# Substitutions in a minibinder against the SCAN box of neurotrophin receptor-interacting factor 1

The binder covered a mostly helical surface on the SCAN box domain of mouse neurotrophin receptor-interacting factor 1, where aromatic and aliphatic patches lay beside basic side chains. The binder, 88 residues long, met this surface with three helices and a loop. All structures and outcomes here were computed rather than measured, and real binding may differ.

Target sequence: RQKFRHFQYEESAGPQKAMSQLRKLCHQWLQPNTRSKKQILELLVLEQFLNALPEKFRVWVESQHPEDCKAVVALLENMTSVS

Starting design: SNEEYKKLLKELEEGALKYAKQAEKNGDFEFAAKILQTYVFIEAILYLLKDDDPDDELDEEDEEFLEEELENALEYYRKLIKILEEQN

A model of the two together, with the target as the first chain:
């Protein structure tokens, strides 16, 4: 699950600690020490695709934890076929 | 260039910290988070555009995509900052 997207700002932490936590979450999400730039790009594309979805689909699609845009398309096609 | 991206990041980071602090003082903690999240997302885009590893490079099509995403992210960031400035 992507914790970067759901980050919650805590008043007592302050902006510098919040930024440090966000960088940590970003590294956990993108894993730049393990993944190539192409693989990271594909994760960014997935994030943008999810953000572009109508709200009524986005929450459910995100709950399925799709790994790439192909998985998102498959979920959406199943929704429209099966209802 | 790498130097141009470093300069941009430094300026954006300073602003993000300043404006997130301002939003926190206004009690707008969700807005402070949005500012910082957007900055870190821009940081990730610039990491991908950085020409620092000949064995791990993106092609021209991917770089063009990222440059467009960078402009979109910067535009969104500036909109967030404008909202705070209007609260002055």
């Amino acid at each position: 699950r992507q914790k970067f997207r759901h980050f919650q700002y805590e008043e007592s932490a302050g902006p510098q600690k919040a930024m440090s936590q966000l960088r940590k979450l970003c590294h956990q999400w993108l894993q730049p020490n393990t993944r190539s730039k192409k693989q990271i790009l594909e994760l960014l594309v997935l994030e943008q695709f999810l953000n572009a979805l109508p709200e009524k689909f986005r929450v459910w699609v995100e709950s399925q934890h799709p790994e790439d845009c192909k998985a998102v398309v498959a979920l959406l096609e199943n929704m429209t076929s099966v209802s | 260039s790498n130097e141009e991206y470093k300069k941009l990041l430094k300026e954006l980071e300073e602003g993000a910290l300043k404006y997130a602090k301002q939003a926190e003082k206004n009690g707008d903690f969700e807005f402070a988070a949005k500012i910082l999240q957007t900055y870190v997302f821009i940081e990730a885009i610039l990491y991908l555009l950085k020409d620092d590893d000949p064995d791990d490079e993106l092609d021209e099509e991917d770089e063009e995509f990222l440059e467009e995403e960078l402009e979109n992210a910067l535009e969104y960031y500036r909109k967030l900052i404008k909202i705070l400035e209007e609260q002055n």

Each trial modified the best design so far, called the working design. Target residues are labelled as such, and all others belong to the binder.

## Trial 1

E24→S and F29→N altered two residues lying against target Y9, and Y47→A removed a ring from target P32 and K37. With these substitutions built in, the target was predicted to find the binder an essentially unchanged partner. S24 lost the hydrogen bond to target Y9, N29 gained one to target E10, and A47 made no steady contact. Losses and gains may have balanced. The starting design was retained.

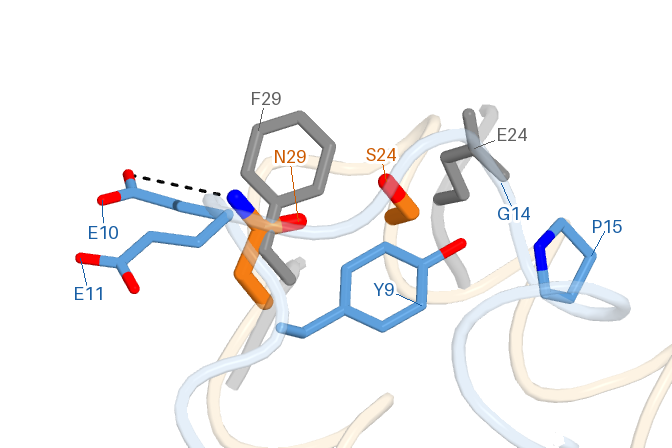
F29→N and E24→S near target Y9 and E10, with old side chains gray, new ones orange and target residues blue. Only one of the repeated predictions is pictured each time, with dashes for its possible hydrogen bonds; the text counts only contacts that most of the models share.

## Trial 2

L17→V and Y39→V shortened two side chains on target M19, while E24→K and E43→Q replaced partners of target Y9 and R23. Following these substitutions, the binder was predicted to bind far less tightly. V17 no longer reached target M19, and both salt bridges to target R23, from positions 13 and 43, disappeared. The hydrogen bond that Q43 made instead was probably insufficient compensation.

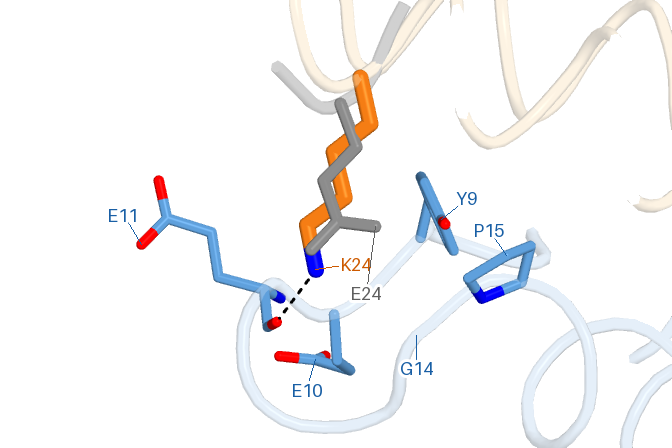
E24→K beside target Y9, E10 and E11.

## Trial 3

K21→E and E24→S changed residues touching target P15 and Y9, and D55→N changed a loop residue without steady contact. The computed verdict was neutral. E21 only grazed target P15, and S24 lay against target Y9 without a hydrogen bond, again suggesting that this bond was dispensable.

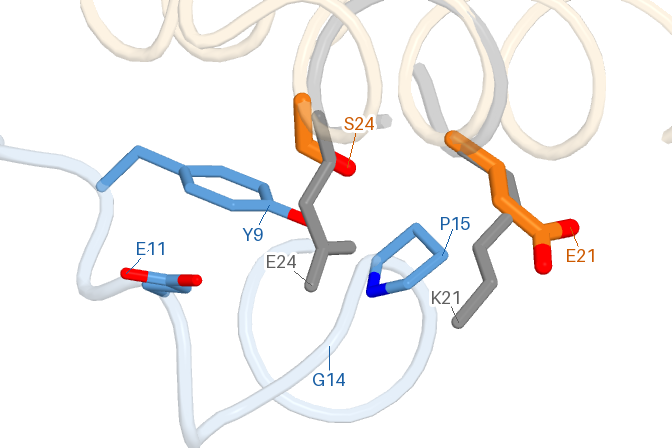
E24→S and K21→E near target Y9 and P15.

## Trial 4

K21→L, at target P15, accompanied F41→T and I45→D, whose original side chains brushed target L44. In the model, they rendered the binder less sticky toward the target. L21 kept its contact, T41 only skimmed target F4, and Y47 lost its hold on target K37. Removing a ring and placing a charge beside hydrophobic target L44 may have been costly.

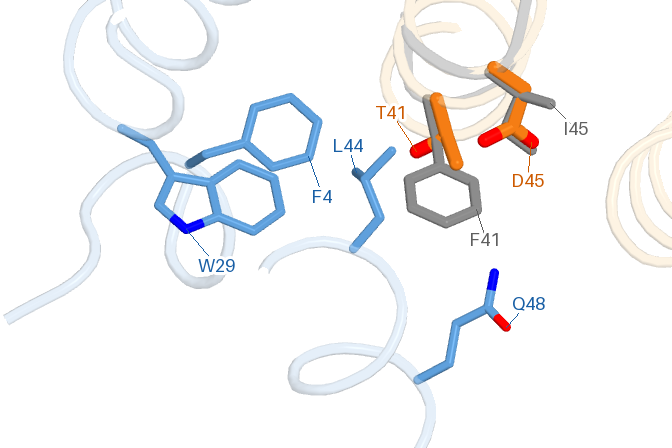
F41→T and I45→D among target F4, W29, L44 and Q48.

## Trial 5

A44→W enlarged a residue just reaching target C26 and L30, and L48→E replaced a leucine nestled against target K37, I40, L41 and L44. The target was expected to find this binder a looser partner. W44 spread over target C26, H27, L30 and P32, but E48 lost both target leucines. The added ring apparently could not make up for a carboxylate in a hydrophobic site, or was itself too large.

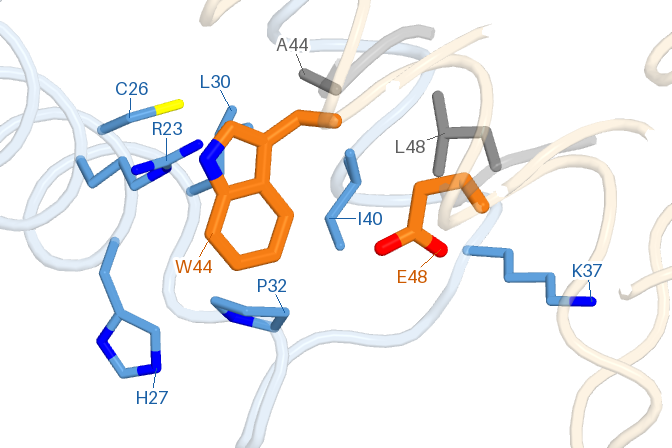
L48→E and A44→W with target C26, L30, K37 and I40.

## Trial 6

K21→F and L66→F put rings at positions contacting target P15 and L41, respectively. After these substitutions, predicted binding was weaker. F21 stayed on target P15 and F66 additionally reached target L44, but Y47 and L48 lost their contacts with target K37. The extra bulk may have shifted the neighbouring helix.

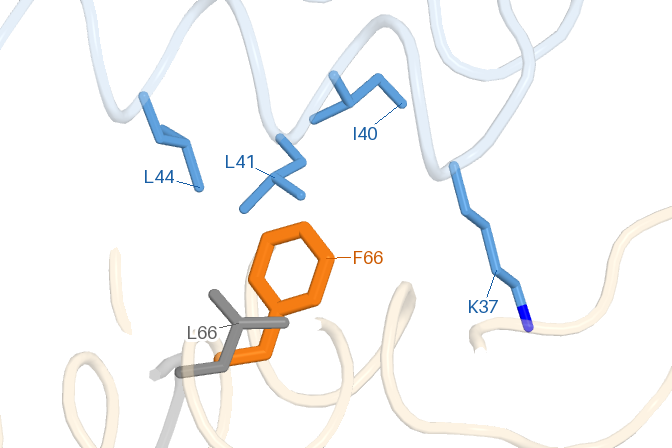
L66→F near target K37, I40, L41 and L44.

## Trial 7

E24→M, A33→V, Y39→M and L58→D replaced residues touching, in order, target Y9, F7, M19 and the K37–K38 pair. The modelled verdict was a large loss. The binder could not be placed reliably on the target, so no contacts were available to explain it.

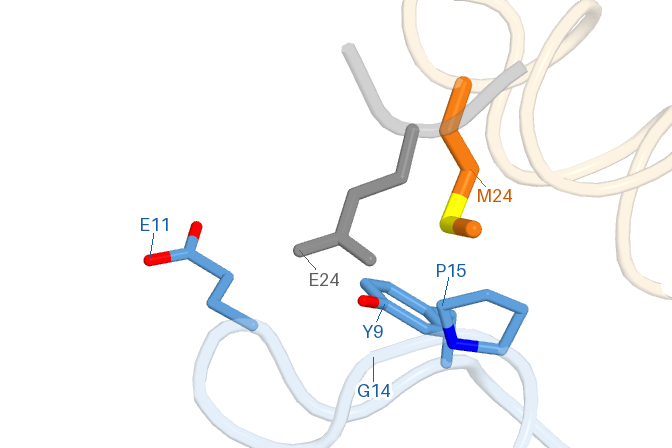
E24→M with target Y9, E11 and P15.

## Trial 8

L36→I and V40→W altered central residues that together covered target F4, Y9, A18, L22, R23 and C26. D52→Q and L58→N changed loop partners of target K37. The set left the binder about as sticky as before in the prediction. I36 and W40 both lay against target M19 and L22, but salt bridges to target R23 and K37 were lost, possibly cancelling the new packing.

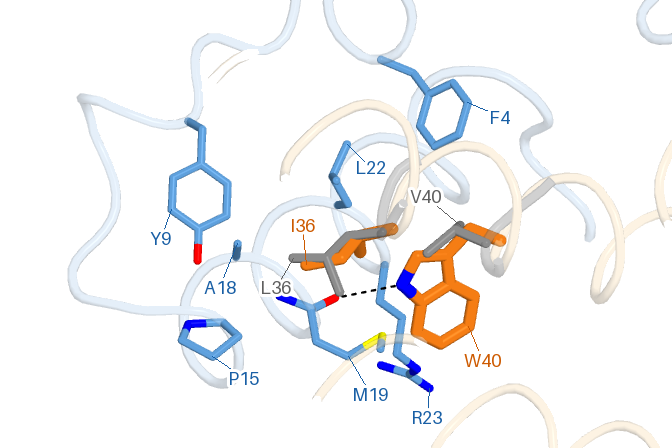
V40→W and L36→I among target F4, M19, L22 and R23.

## Trial 9

E24→D shortened a hydrogen-bonding partner of target Y9, F41→Y modified a ring grazing target Q48, and K50→I replaced a residue bonded through its backbone to target K37. With these engineered in, the target was predicted to find much the same partner. D24 and I50 preserved their hydrogen bonds, and Y41 added one to target Q48. Lost packing on target Y9 and P15 may have offset it.

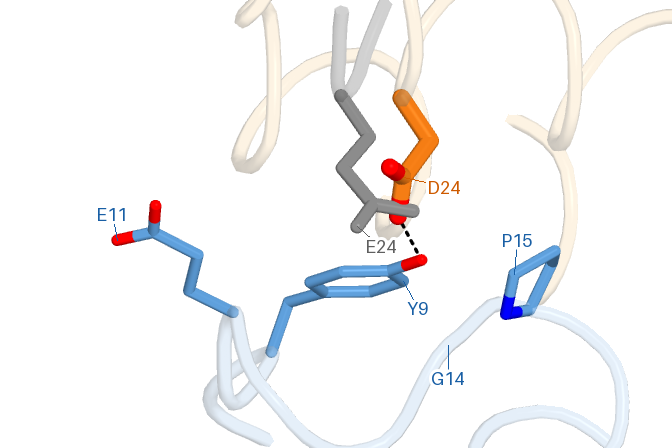
E24→D beside target Y9 and P15.

## Trial 10

E24→K and F29→N changed neighbours of target Y9, V40→I enlarged a residue on target F4, L22, R23 and C26, and K50→E reversed a charge near target K37. Following these substitutions, the binder was expected to bind about as tightly as the working design. K24 and N29 hydrogen-bonded to target E11, and I40 exchanged target L22 for M19, apparently an even trade. E24→K was therefore unlikely to explain trial 2 alone.

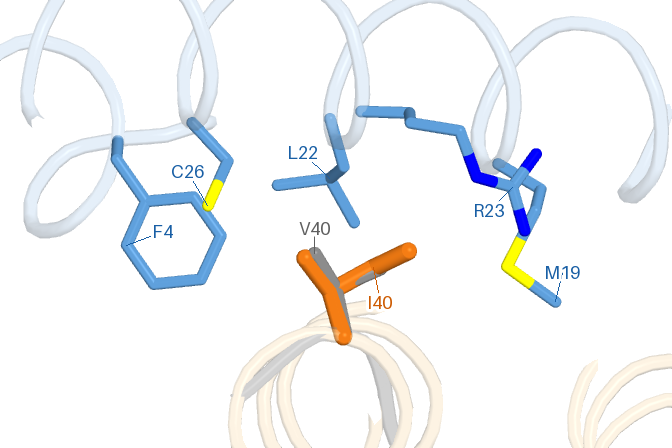
V40→I among target F4, M19, L22 and C26.

## Trial 11

E24→L replaced a partner of target Y9, A33→W a small residue against target F7, and F41→W a ring lightly touching target L44 and Q48. The predicted verdict was a large loss. W33 contacted target R5, Q8, Y9 and L22, and W41 contacted target L44, E47 and Q48, while E13, L17 and L36 each lost packing. The large rings may have propped the binder out of position.

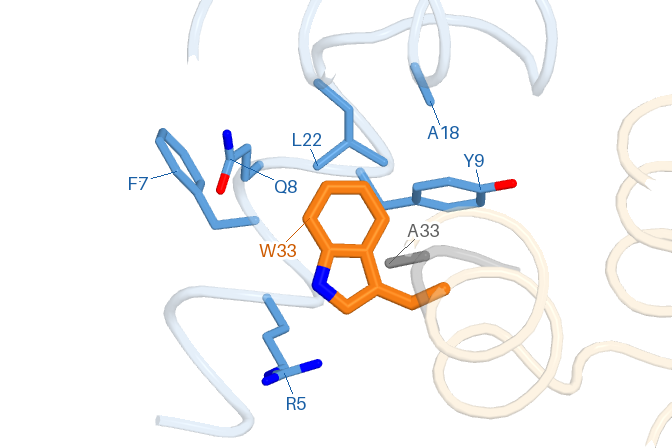
A33→W amid target R5, F7, Q8, Y9 and L22.

## Trial 12

E24→D, at target Y9, joined two substitutions in the third helix. D62→E lengthened a salt-bridge partner of target K38, and F65→W enlarged a ring on target L41 and V45. In the model, these rendered the binder stickier toward the target. D24 and E62 kept the earlier interactions, while W65 extended to target L44 and Q48. Broader coverage of this hydrophobic patch was a plausible cause, although no variant isolated it. All three substitutions entered the working design.

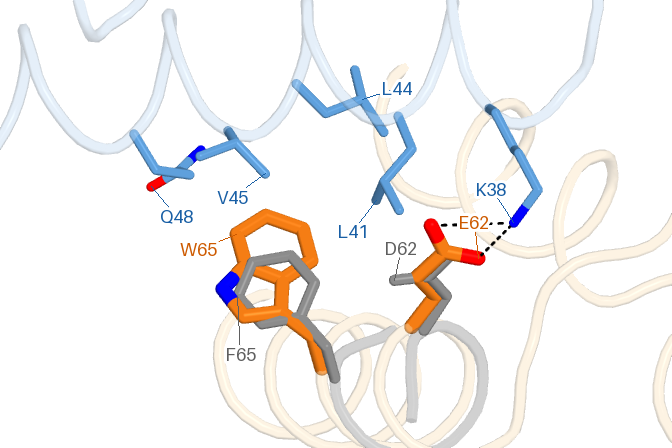
F65→W and D62→E against target K38, L41, L44, V45 and Q48.

## Trial 13

Y39→F removed a hydroxyl from the ring on target M19, and N72→K and A73→E charged two positions lacking steady contact. The target was predicted to find this binder a looser partner than the new working design. F39 stayed on target M19, K72 remained unengaged and E73 merely brushed target Q48. The contacts did not clearly explain the loss.

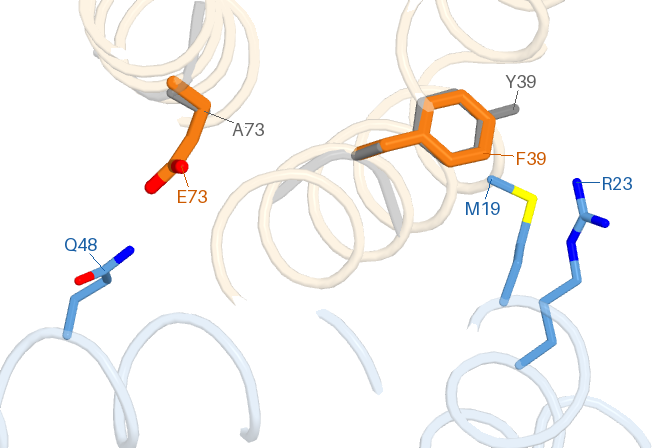
Y39→F and A73→E with target M19, R23 and Q48.

## Trial 14

A33→G removed a methyl group from against target F7, and Y39→F again altered the ring on target M19. Following this pair, computed binding was about as tight as before. G33 made only glancing contacts, and F39 kept its packing. The hydroxyl seemed dispensable, which pointed tentatively to the added charges in trial 13.

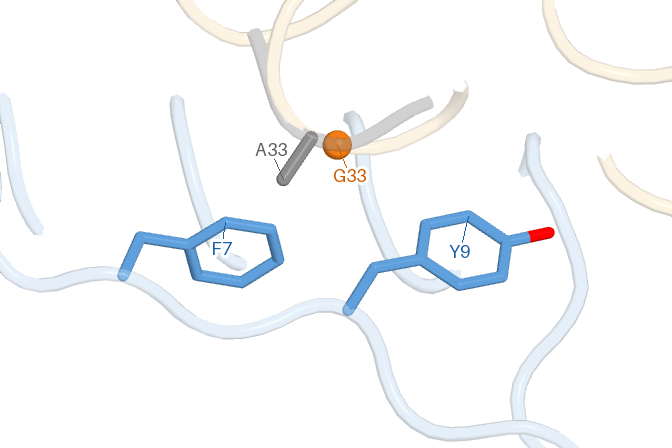
A33→G next to target F7 and Y9.

## Trial 15

K21→Q changed a residue on target P15, F29→N one on target Y9 and E11, A33→G one on target F7, and F41→Y one skimming target Q48. The computed verdict was a gain. Q21 and N29 maintained the packing, Y41 hydrogen-bonded to target Q48, and A20 reached target P15, perhaps reflecting a closer fit. All but K21→Q had appeared in neutral trials, so the benefit may have depended on that substitution or on the combination. All four were carried forward.

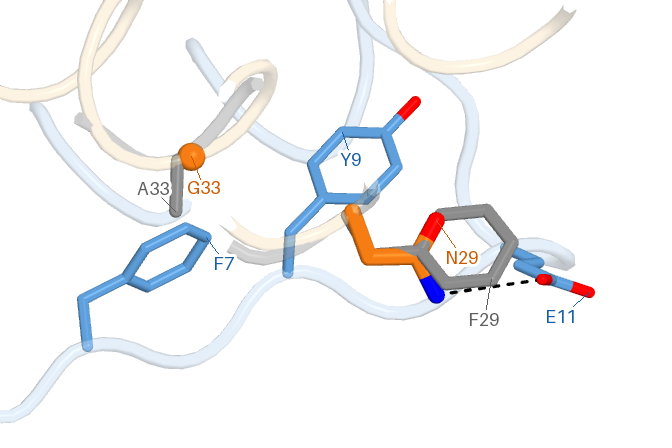
F29→N and A33→G near target F7, Y9 and E11.

## Trial 16

Y47→Q replaced the ring on target P32 and K37, E69→L a hydrogen-bonding partner of target Q48, and N72→K a residue without steady contact. Together they made the modelled binder neither appreciably more nor less sticky. L69 settled against target L44, V45 and Q48, whereas Q47 disengaged and K50 lost its backbone bond to target K37. These effects may have cancelled, and the set was not kept.

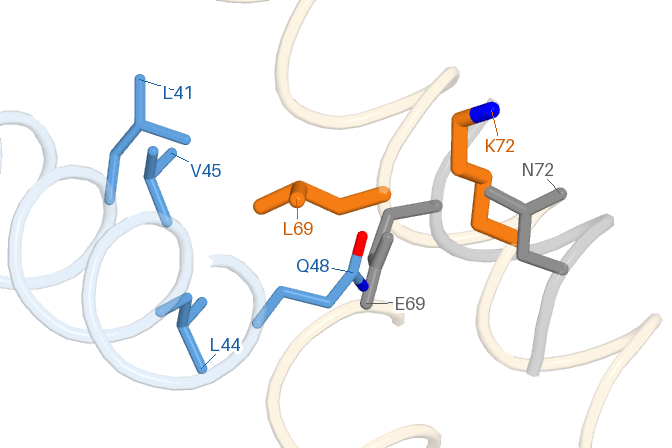
E69→L and N72→K near target L44, V45 and Q48.

## Trial 17

N29→D altered a residue on target Y9 and E11, L36→W one on target Y9 and P15, and E62→W the salt-bridge partner of target K38. With these installed, the target was expected to find the binder a far looser partner. D29 sat close to the like-charged target E11, W62 lost the salt bridge, and W36 lay on target M19 and L22 as L17 left target P15 and Q16. Repulsion, lost charge pairing and crowding could each have contributed.

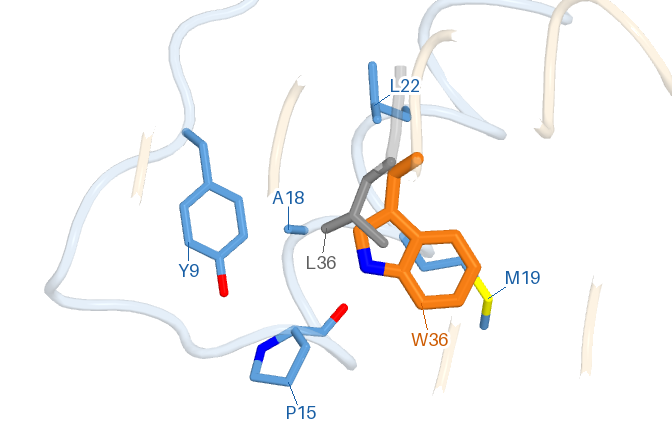
L36→W among target Y9, P15, M19 and L22.

## Trial 18

E61→D shortened a residue with no steady contact, and E69→L again replaced the glutamate bonded to target Q48. Following these substitutions, the binder was predicted to bind slightly more tightly. L69 covered target L44, V45 and Q48 and made a backbone hydrogen bond to the last. Y41 gained packing on target W29 and L44, although Y47 lost its contacts. Leucine plausibly suited this nonpolar patch, but it was never tested alone. Both substitutions were kept.

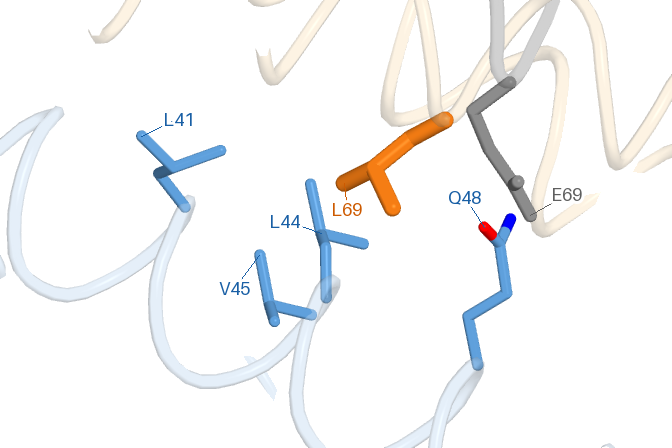
E69→L against target L41, L44, V45 and Q48.

## The final design and the target's preferences

The design from trial 18 was the best overall, with far better predicted binding than the start and a confidently modelled interface. It carried K21→Q, E24→D, F29→N, A33→G, F41→Y, E61→D, D62→E, F65→W and E69→L.

Final design: SNEEYKKLLKELEEGALKYAQQADKNGDNEFAGKILQTYVYIEAILYLLKDDDPDDELDEDEEEWLEELLENALEYYRKLIKILEEQN

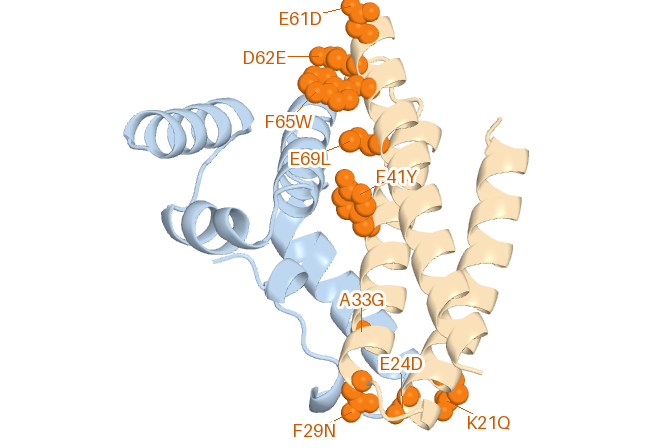
The final complex, with the target pale blue, the binder pale orange and side chains differing from the start as orange spheres.

The predictions favored a hydrophobic centre, with L17, L36, Y39 and V40 covering the surface around target P15, M19 and L22, and Q37 bonding to the backbone of target F4 and R5. They also favored nonpolar coverage from target I40 to V45, supplied by leucines at 48, 66 and 69 and tryptophan at 65, with tyrosine at 41 bonding to target Q48. At the edges, acidic residues at 13 and 43 suited target R23, as did one at 62 near target K38. Small polar residues at 24 and 29 sufficed beside target Y9.

The predictions disfavored sets that enlarged position 33 beyond alanine, put tryptophan at 36 or 44 or phenylalanine at 66, shortened L17, or placed carboxylates at 29, 45 or 48. Because substitutions always came in groups, these single-position preferences remained inferences.